# Charge and packing at an antibody interface with RelE

A surface that mixes charged side chains with exposed hydrophobic ones poses a double problem: a binder must cover the nonpolar groups while compensating for any water it strips from the charges. The site studied here, on the addiction module toxin RelE from Enterobacterales, was such a surface, built from helices, strands and loops. All structures and outcomes below were computed from a structural model, and they remain plausible but untested predictions.

Target sequence: MKLTWTEPAIADRLAIYEWLELKNPAAAAENDAKIADAAARLVHHPASGKTGRIAGTRERLISPSCLLVYEWAAQRVIVLAIVHTRRRWPPA

Starting antibody Fv: VH: EVQLVQSGAEVKKPGESLKISCKGSGYFSANVFIGWVRQMPGKGLEWMGIIFPFFGDTRYSPSFQGQVTISADKSITTAYLQWSSLKASDTAMYYCARAEGVSHGIYWGQGTLVTVSS VL: DIVMTQTPLSSPVTLGQPASISCRSSQSLLDDFGMNVLSWLQQRPGQPPRLLIYDASRRFSGVPDRFSGSGAGTDFTLKISRVEAEDVGVYYCMQLLQNPYTFGGGTKVEIK

Co-folded model of the target and the binder:
């Protein structure tokens, strides 16, 4: 099982880290570790995310305000986006 | 950088339908939401609801649930606010607001004045 | 719903003097990262709102340093160190922590 990150997903992850680091560096590192761990666990449990709102995608809630959007096909897990909903709509 | 251009002022009669727009520059990524805000004449600001265009999810403030429809068209980066039957009490300024990425930056449209009178 | 209460309703200020605006929320505005999801907006006469302060205390790009925000949890303050003529308008606090998002009632700043 191969884990791949799209360029938009890498950009999402970096933007979240940089934003948090300005105010709370410890929280930035902790949150990034949670993101990395959630993505890595999908290699072993690719069906663990629920069916996504967009056809062909799956969603895994990392924390109350942080959602991982991915695609799983054949021997690949592809991370499509990391959504940080600090502006506080909960995922459905 | 981010520009939100709203449709022009509207003068309507009670009972008419209306759909106003908010067009932004740039794409609707997964981290973008668009909100609509009402300001009645001489009054404060009120959130009406939001949409996450990437997902198509909407969340309405309770007093606006069932009163308006918020929608988006990702292909033209446009959000909409729609009434099926306007009332005189809908006379107000309507602003759209866009939050980008994970930051707390908020960009505002110029406003659309809606006047509903007999 | 998180209720946002602003005081005063009106703040007439002598040009060059400080102004202070209070905002109180009915619930804590701390998020999962220990940050306060509280913004301050300015609305000049006849203009749309614009963002001044986010995360309770951080100035948005292009906002003069005479504007400062402080507070945590449920109690927040916007200060203008030296009021200028261009600062006339209505100021709102706003929370984007949880839906429905809410504004304070507004504070009118004017030159006396």
């Amino acid at each position: 099982m191969k884990l791949t990150w799209t360029e938009p997903a890498i950009a999402d992850r970096l933007a979240i880290y940089e934003w948090l680091e300005l105010k709370n560096p410890a929280a930035a590192a902790e949150n990034d570790a949670k993101i990395a761990d959630a993505a890595a666990r999908l290699v072993h449990h690719p069906a663990s995310g629920k069916t996504g709102r967009i056809a062909g995608t799956r969603e895994r809630l990392i924390s109350p305000s942080c959602l991982l959007v991915y695609e799983w096909a054949a021997q690949r897990v592809i991370v499509l986006a990391i959504v940080h909903t600090r502006r506080r709509w909960p995922p459905a | 950088e981010v520009q939100l251009v709203q449709s022009g002022a509207e003068v309507k009669k009670p009972g008419e339908s209306l759909k106003i727009s908010c067009k932004g520059s740039g794409y609707f990524s997964a981290n973008v939401f668009i909100g609509w805000v009402r300001q009645m004449p001489g009054k404060g600001l009120e959130w009406m609801g939001i949409i996450f265009p990437f997902f198509g999810d909407t969340r309405y403030s309770p007093s606006f649930q069932g009163q308006v429809t918020i929608s988006a068209d990702k292909s033209i980066t446009t959000a909409y606010l729609q009434w099926s039957s306007l009332k005189a009490s809908d006379t107000a300024m309507y602003y759209c607001a866009r939050a980008e990425g994970v930051s707390h930056g908020i960009y505002w449209g110029q406003g659309t004045l809606v006047t509903v009178s007999s | 719903d998180i209720v946002m209460t602003q005081t005063p309703l009106s703040s007439p200020v002598t040009l060059g003097q400080p102004a202070s605006i209070s905002c109180r929320s009915s619930q804590s505005l701390l998020d999962d990262f220990g940050m306060n999801v509280l913004s301050w907006l300015q609305q000049r006469p006849g203009q749309p709102p614009r963002l001044l302060i986010y995360d309770a205390s951080r100035r948005f790009s292009g906002v003069p340093d005479r504007f400062s925000g402080s507070g945590a949890g449920t109690d927040f303050t916007l200060k203008i160190s030296r009021v200028e003529a261009e600062d006339v308008g209505v100021y709102y606090c706003m929370q984007l922590l949880q839906n429905p998002y809410t504004f304070g009632g507004g504070t009118k700043v004017e030159i006396k």

Numbering is sequential along each chain. Binder residues carry the label VH or VL, and unlabelled residues belong to RelE. Each design was made from, and compared with, the current lead, initially the starting Fv.

## The heavy-chain H2 loop and light-chain L1 and L2 loops

The first design changed VH isoleucine 50 to methionine and VL arginine 58 to leucine, and was predicted to be harmless. Neither residue at VH position 50 made a lasting contact with RelE. VL Leu58 rested against Lys23, which the arginine had only grazed. Elsewhere, VH Phe52 and VH Arg59 reached Pro91 while VH Phe33 left Arg87. These exchanges brought no net advantage, and the current lead was retained.

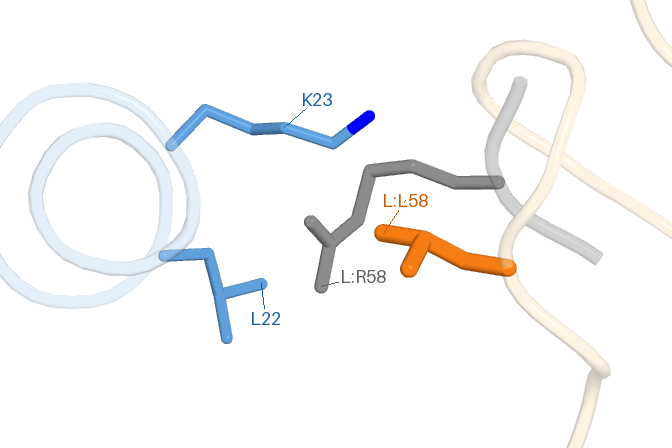
VL arginine 58 to leucine, with the old side chain in gray, the new one in orange, and target residues Leu22 and Lys23 in blue. Dashes in these pictures mark polar contacts in a single prediction; the text follows the consensus of the predictions, so the two can differ.

Mutating VH aspartate 57 to tryptophan was predicted to be harmful. The aspartate had formed a salt bridge with Arg53 and lain against Trp89. The variant could not be placed reliably, so its contacts were unknown, although lost charge and added bulk were both plausible causes.

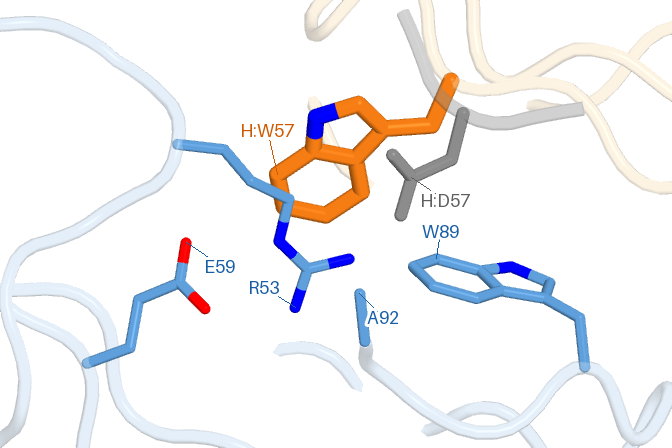
VH aspartate 57 to tryptophan, superimposed on the earlier pose near Arg53, Glu59 and Trp89.

The mutation of VL methionine 35 to aspartate was predicted to be helpful, and this design became the current lead. Methionine had packed against Trp19 and Lys23. Aspartate gave up Trp19 but stayed against Lys23, forming salt bridges with both that lysine and Arg86, while VL Phe33 gained contact with Ser65. Although VL Asp31 and VL Asp55 already paired with Arg86, this basic patch apparently rewarded a further carboxylate.

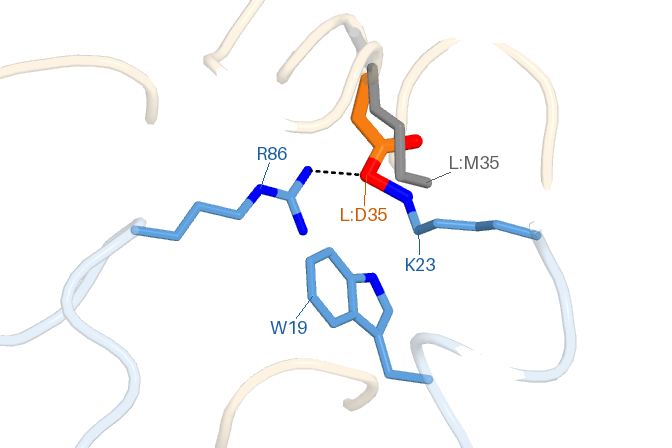
VL methionine 35 to aspartate beside Trp19, Lys23 and Arg86, with the old binder superimposed on the new pose.

## Heavy-chain contacts with the strands and N-terminal helix

Combining VH asparagine 31 to tryptophan with VH valine 102 to glutamine was predicted to be very harmful. The asparagine had hydrogen-bonded to the backbone of Ile82 and His84, and the valine had packed against His84. No trustworthy pose emerged for the variant. An indole cannot reproduce the bonding of a small amide, and glutamine is a polar substitute for valine, so either mutation could have been responsible.

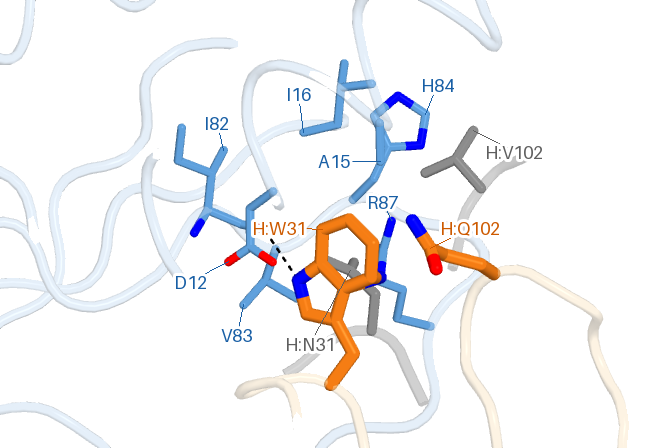
VH asparagine 31 to tryptophan and VH valine 102 to glutamine, near Asp12, Ile16, Ile82 and His84.

A design carrying VH phenylalanine 52 to tyrosine and VH phenylalanine 54 to methionine was predicted to be harmful. VH Tyr52 lay against Trp89 and Pro90, where phenylalanine had scarcely reached Trp89. VH Met54 kept the contact with Ala81 but lost Ile54, and VH Phe55 withdrew from Arg53. Poorer packing on this target loop may have outweighed the gains, which included a hydrogen bond from VH His104 to Arg86.

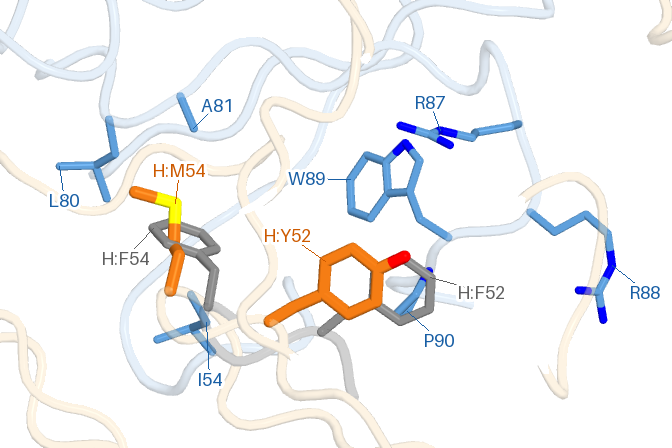
VH phenylalanine 52 to tyrosine and VH phenylalanine 54 to methionine, near Ile54, Ala81, Trp89 and Pro90.

Changing VH tyrosine 27 to valine together with VH serine 29 to tyrosine was predicted to be harmful. Valine lost the contact that the ring had made with Pro8. The new VH Tyr29 covered Pro8 and Ala11, whereas serine had only brushed Asp12. The binder shifted, making new contacts with Leu80, Arg88 and Pro90 but separating VH Phe55 from Arg53. Moving the ring along the loop thus seemed to preserve coverage of Pro8 at the expense of the overall fit.

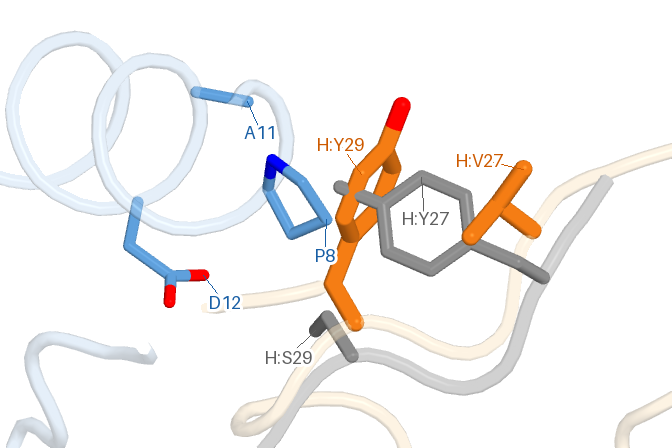
VH serine 29 to tyrosine and VH tyrosine 27 to valine, beside Pro8, Ala11 and Asp12.

## The H3 and L3 loops and their neighbours

The pairing of VH alanine 99 to isoleucine with VH glycine 105 to arginine was predicted to be helpful, and both mutations entered the current lead. Neither position touched RelE consistently, before or after. Nearby, the backbone of VH Val102 gained a hydrogen bond to Arg86 as its contact with His84 lapsed, VH His104 settled against Arg86, and the backbone of VL Leu97 bonded to Arg87. The effect was probably indirect, perhaps through the shape of H3, and could not be assigned to either mutation alone.

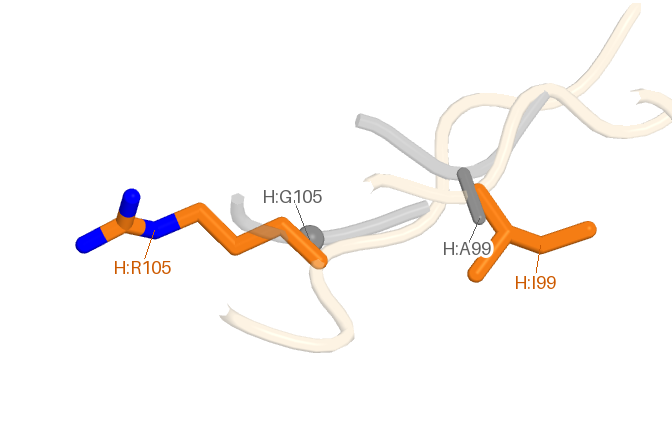
VH alanine 99 to isoleucine and VH glycine 105 to arginine, with no target residue close enough to be drawn.

Mutating VH asparagine 31 to threonine and VL leucine 97 to glutamine was predicted to be harmful. Asparagine had linked Asp12 with the backbone of Ile82 and His84, whereas the shorter threonine engaged only Asp12. VL position 97 exchanged its backbone bond to Arg87 for a hydrogen bond to Arg88, and the pose moved. Losing the attachment to the target strand was a likely cost, although the glutamine may have contributed.

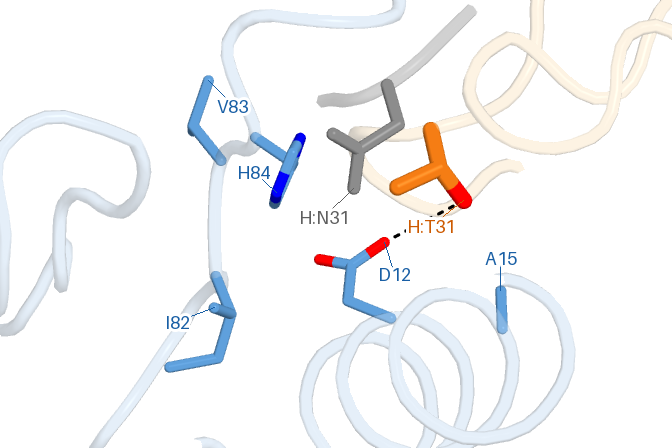
VH asparagine 31 to threonine, near Asp12, Ile82, Val83 and His84.

Together, VH arginine 105 to lysine and VL glutamine 98 to alanine were predicted to be harmless, and the current lead stood. Lysine preserved the positive charge and, like arginine, had no stable partner on RelE. Alanine removed only a marginal contact with Arg87. Elsewhere, VH Phe52 replaced VH Phe55 against Trp89, and a hydrogen bond gained at Asp12 may have offset one lost at Arg87.

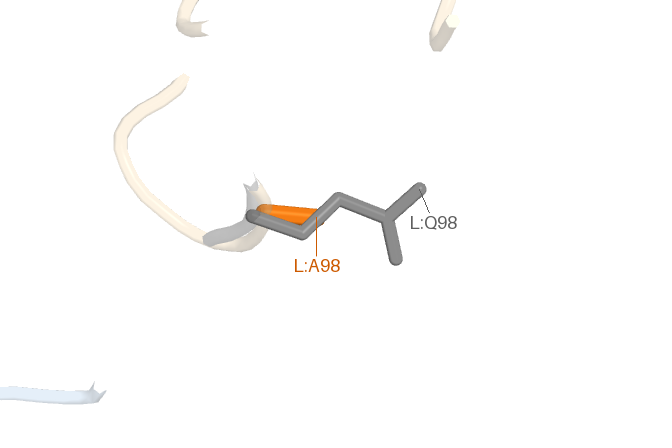
VL glutamine 98 to alanine, with the old binder superimposed on the new pose and no target residue near enough to appear.

## The region around Arg86 and the flanking contacts

The design with VH phenylalanine 54 to tyrosine and VL aspartate 35 to leucine was predicted to be harmful. Tyrosine retained the packing against Ile54 and Ala81. Leucine reached Trp19 but forfeited the salt bridges to Lys23 and Arg86, and Lys23 was left near the like charge of VL Arg58. The leucine was the likelier cause, given the earlier preference for aspartate over methionine, although it was not tested alone.

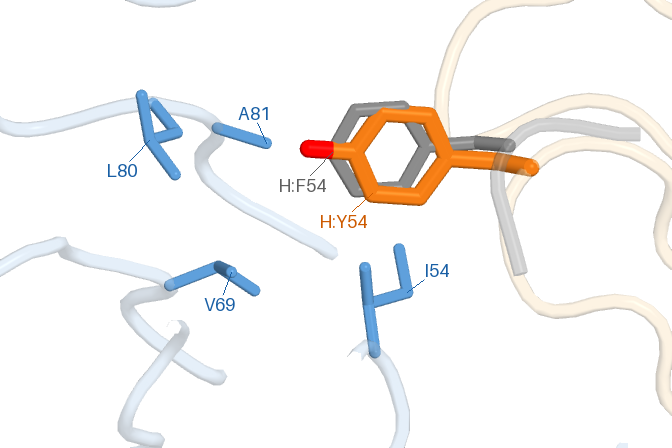
VH phenylalanine 54 to tyrosine, among Ile54, Val69, Leu80 and Ala81.

Changing VH glycine 101 to isoleucine and VH histidine 104 to glutamate was predicted to be harmless. Isoleucine packed against Arg86 and Trp89, where glycine had only skimmed the surface, and glutamate replaced the histidine's hydrogen bond to Arg86 with a salt bridge. However, VH Asp57 lost its salt bridge to Arg53, and VL Leu97 its bond to Arg87. Gains and losses apparently cancelled, and neither mutation was carried forward.

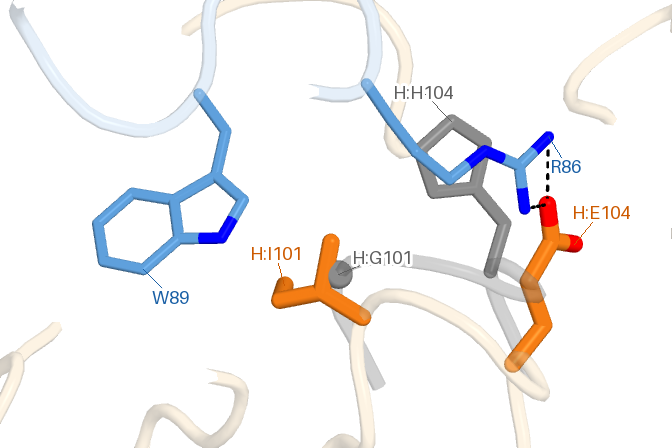
VH glycine 101 to isoleucine and VH histidine 104 to glutamate, beside Arg86 and Trp89.

On its own, VL aspartate 31 to tryptophan was predicted to be very harmful. The indole spread across Trp19, Ser65, His84 and Arg86, but the salt bridge to Arg86 disappeared. So did the backbone hydrogen bonds from VH Val102 to Arg86 and from VL Phe33 to Lys23. Broader packing seemed a poor replacement for a carboxylate that compensated the arginine's charge.

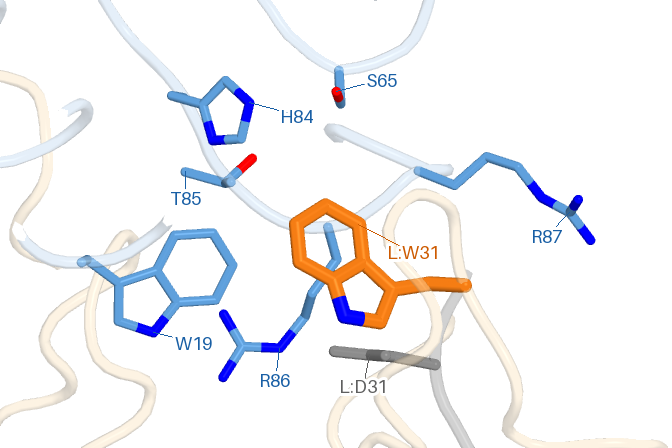
VL aspartate 31 to tryptophan, near Trp19, Ser65, His84 and Arg86.

## The H1 edge and the centre of the site

The combination of VH tyrosine 27 to histidine and VL asparagine 99 to aspartate was predicted to be helpful, and it became the current lead. Histidine kept the contact with Pro8 and added packing and a hydrogen bond to Glu7. As the pose shifted, VH Ser29 and the backbone of VH Ala30 bonded to Asp12, while VL Leu97 released Arg87. VL position 99 remained peripheral, grazing Trp89 instead of Ala92. The contacts pointed to a better fit of H1 against the helix, without excluding a role for the aspartate.

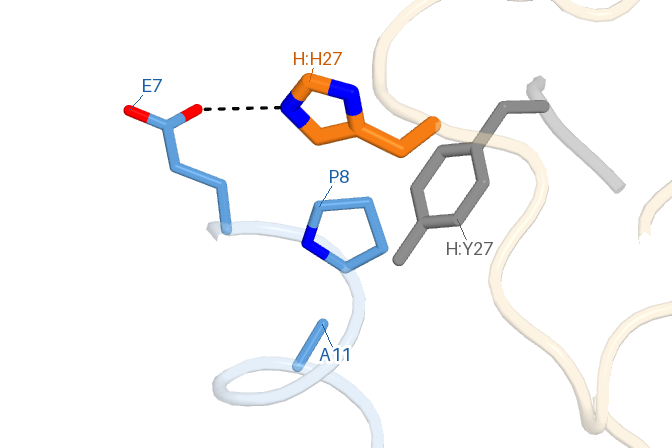
VH tyrosine 27 to histidine, beside Glu7, Pro8 and Ala11.

Mutating VH glycine 101 to histidine and VL aspartate 35 to lysine was predicted to be very harmful. The glycine had shared a main-chain hydrogen bond with Arg87, and the aspartate had paired with Lys23 and Arg86. The variant's position on RelE was too uncertain to interpret. Repulsion between the new lysine and those basic residues was a reasonable explanation, possibly compounded by crowding from the histidine.

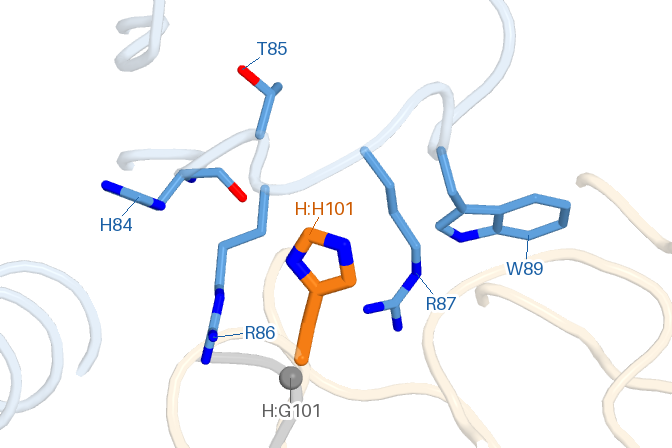
VH glycine 101 to histidine, near His84, Thr85, Arg86, Arg87 and Trp89.

A design that returned VH histidine 27 to tyrosine and changed VH histidine 104 to methionine was predicted to be harmful. Tyrosine touched Pro8 but no longer Glu7, and methionine lay against Arg86 without hydrogen-bonding to it. VL Arg58 also lost contact with Leu22. Each mutation removed a hydrogen bond to a charged residue, so either may have accounted for the decline.

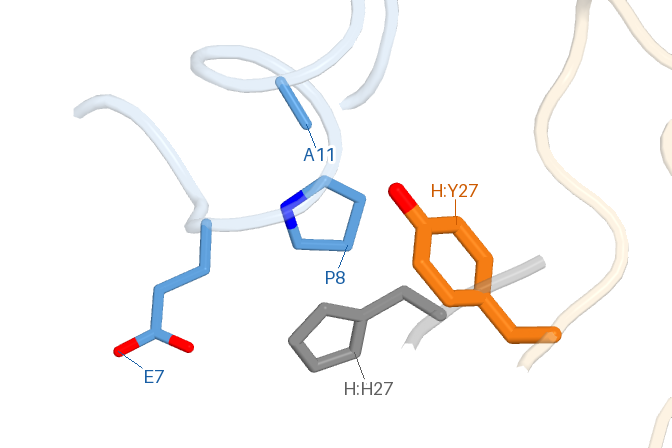
VH histidine 27 to tyrosine, beside Glu7, Pro8 and Ala11.

## The interface as a whole

The best design combined VH tyrosine 27 to histidine, VH alanine 99 to isoleucine, VH glycine 105 to arginine, VL methionine 35 to aspartate and VL asparagine 99 to aspartate. It was predicted to be far better than the starting Fv, and its interface was modelled with confidence.

Final sequence: VH: EVQLVQSGAEVKKPGESLKISCKGSGHFSANVFIGWVRQMPGKGLEWMGIIFPFFGDTRYSPSFQGQVTISADKSITTAYLQWSSLKASDTAMYYCARIEGVSHRIYWGQGTLVTVSS VL: DIVMTQTPLSSPVTLGQPASISCRSSQSLLDDFGDNVLSWLQQRPGQPPRLLIYDASRRFSGVPDRFSGSGAGTDFTLKISRVEAEDVGVYYCMQLLQDPYTFGGGTKVEIK

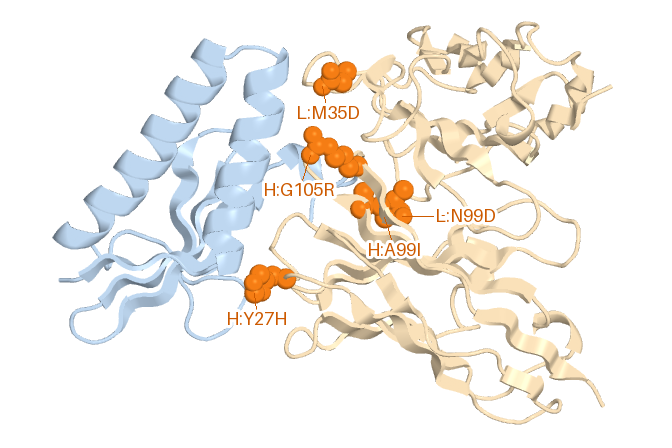
The final complex, with RelE in pale blue, the binder in pale orange and the side chains that differ from the start as orange spheres.

The predictions most clearly favored small acidic side chains around Arg86 and Lys23. Single mutations supported aspartate at VL positions 31 and 35, and the unvaried VL Asp55 completed the cluster. Along the target helix and strand, they favored hydrogen-bonding residues: histidine at VH 27 facing Glu7, and asparagine at VH 31 linking Asp12 to the backbone of Ile82 and His84. They also favored a polar partner for Arg86 at VH 104, and isoleucine at VH 99 alongside a basic residue at VH 105. These heavy-chain preferences rested on paired mutations and were less certain.

In the best design, hydrophobic coverage came from the aromatic rings of VH Phe54 and VH Phe55 around Ile54, and from VH Val102 and VL Phe33 on Trp19. The predictions argued against hydrophobic or positive replacements in the acidic cluster, against tryptophan in place of VH Asp57 opposite Arg53, and generally against giving up a well-placed polar interaction for extra bulk.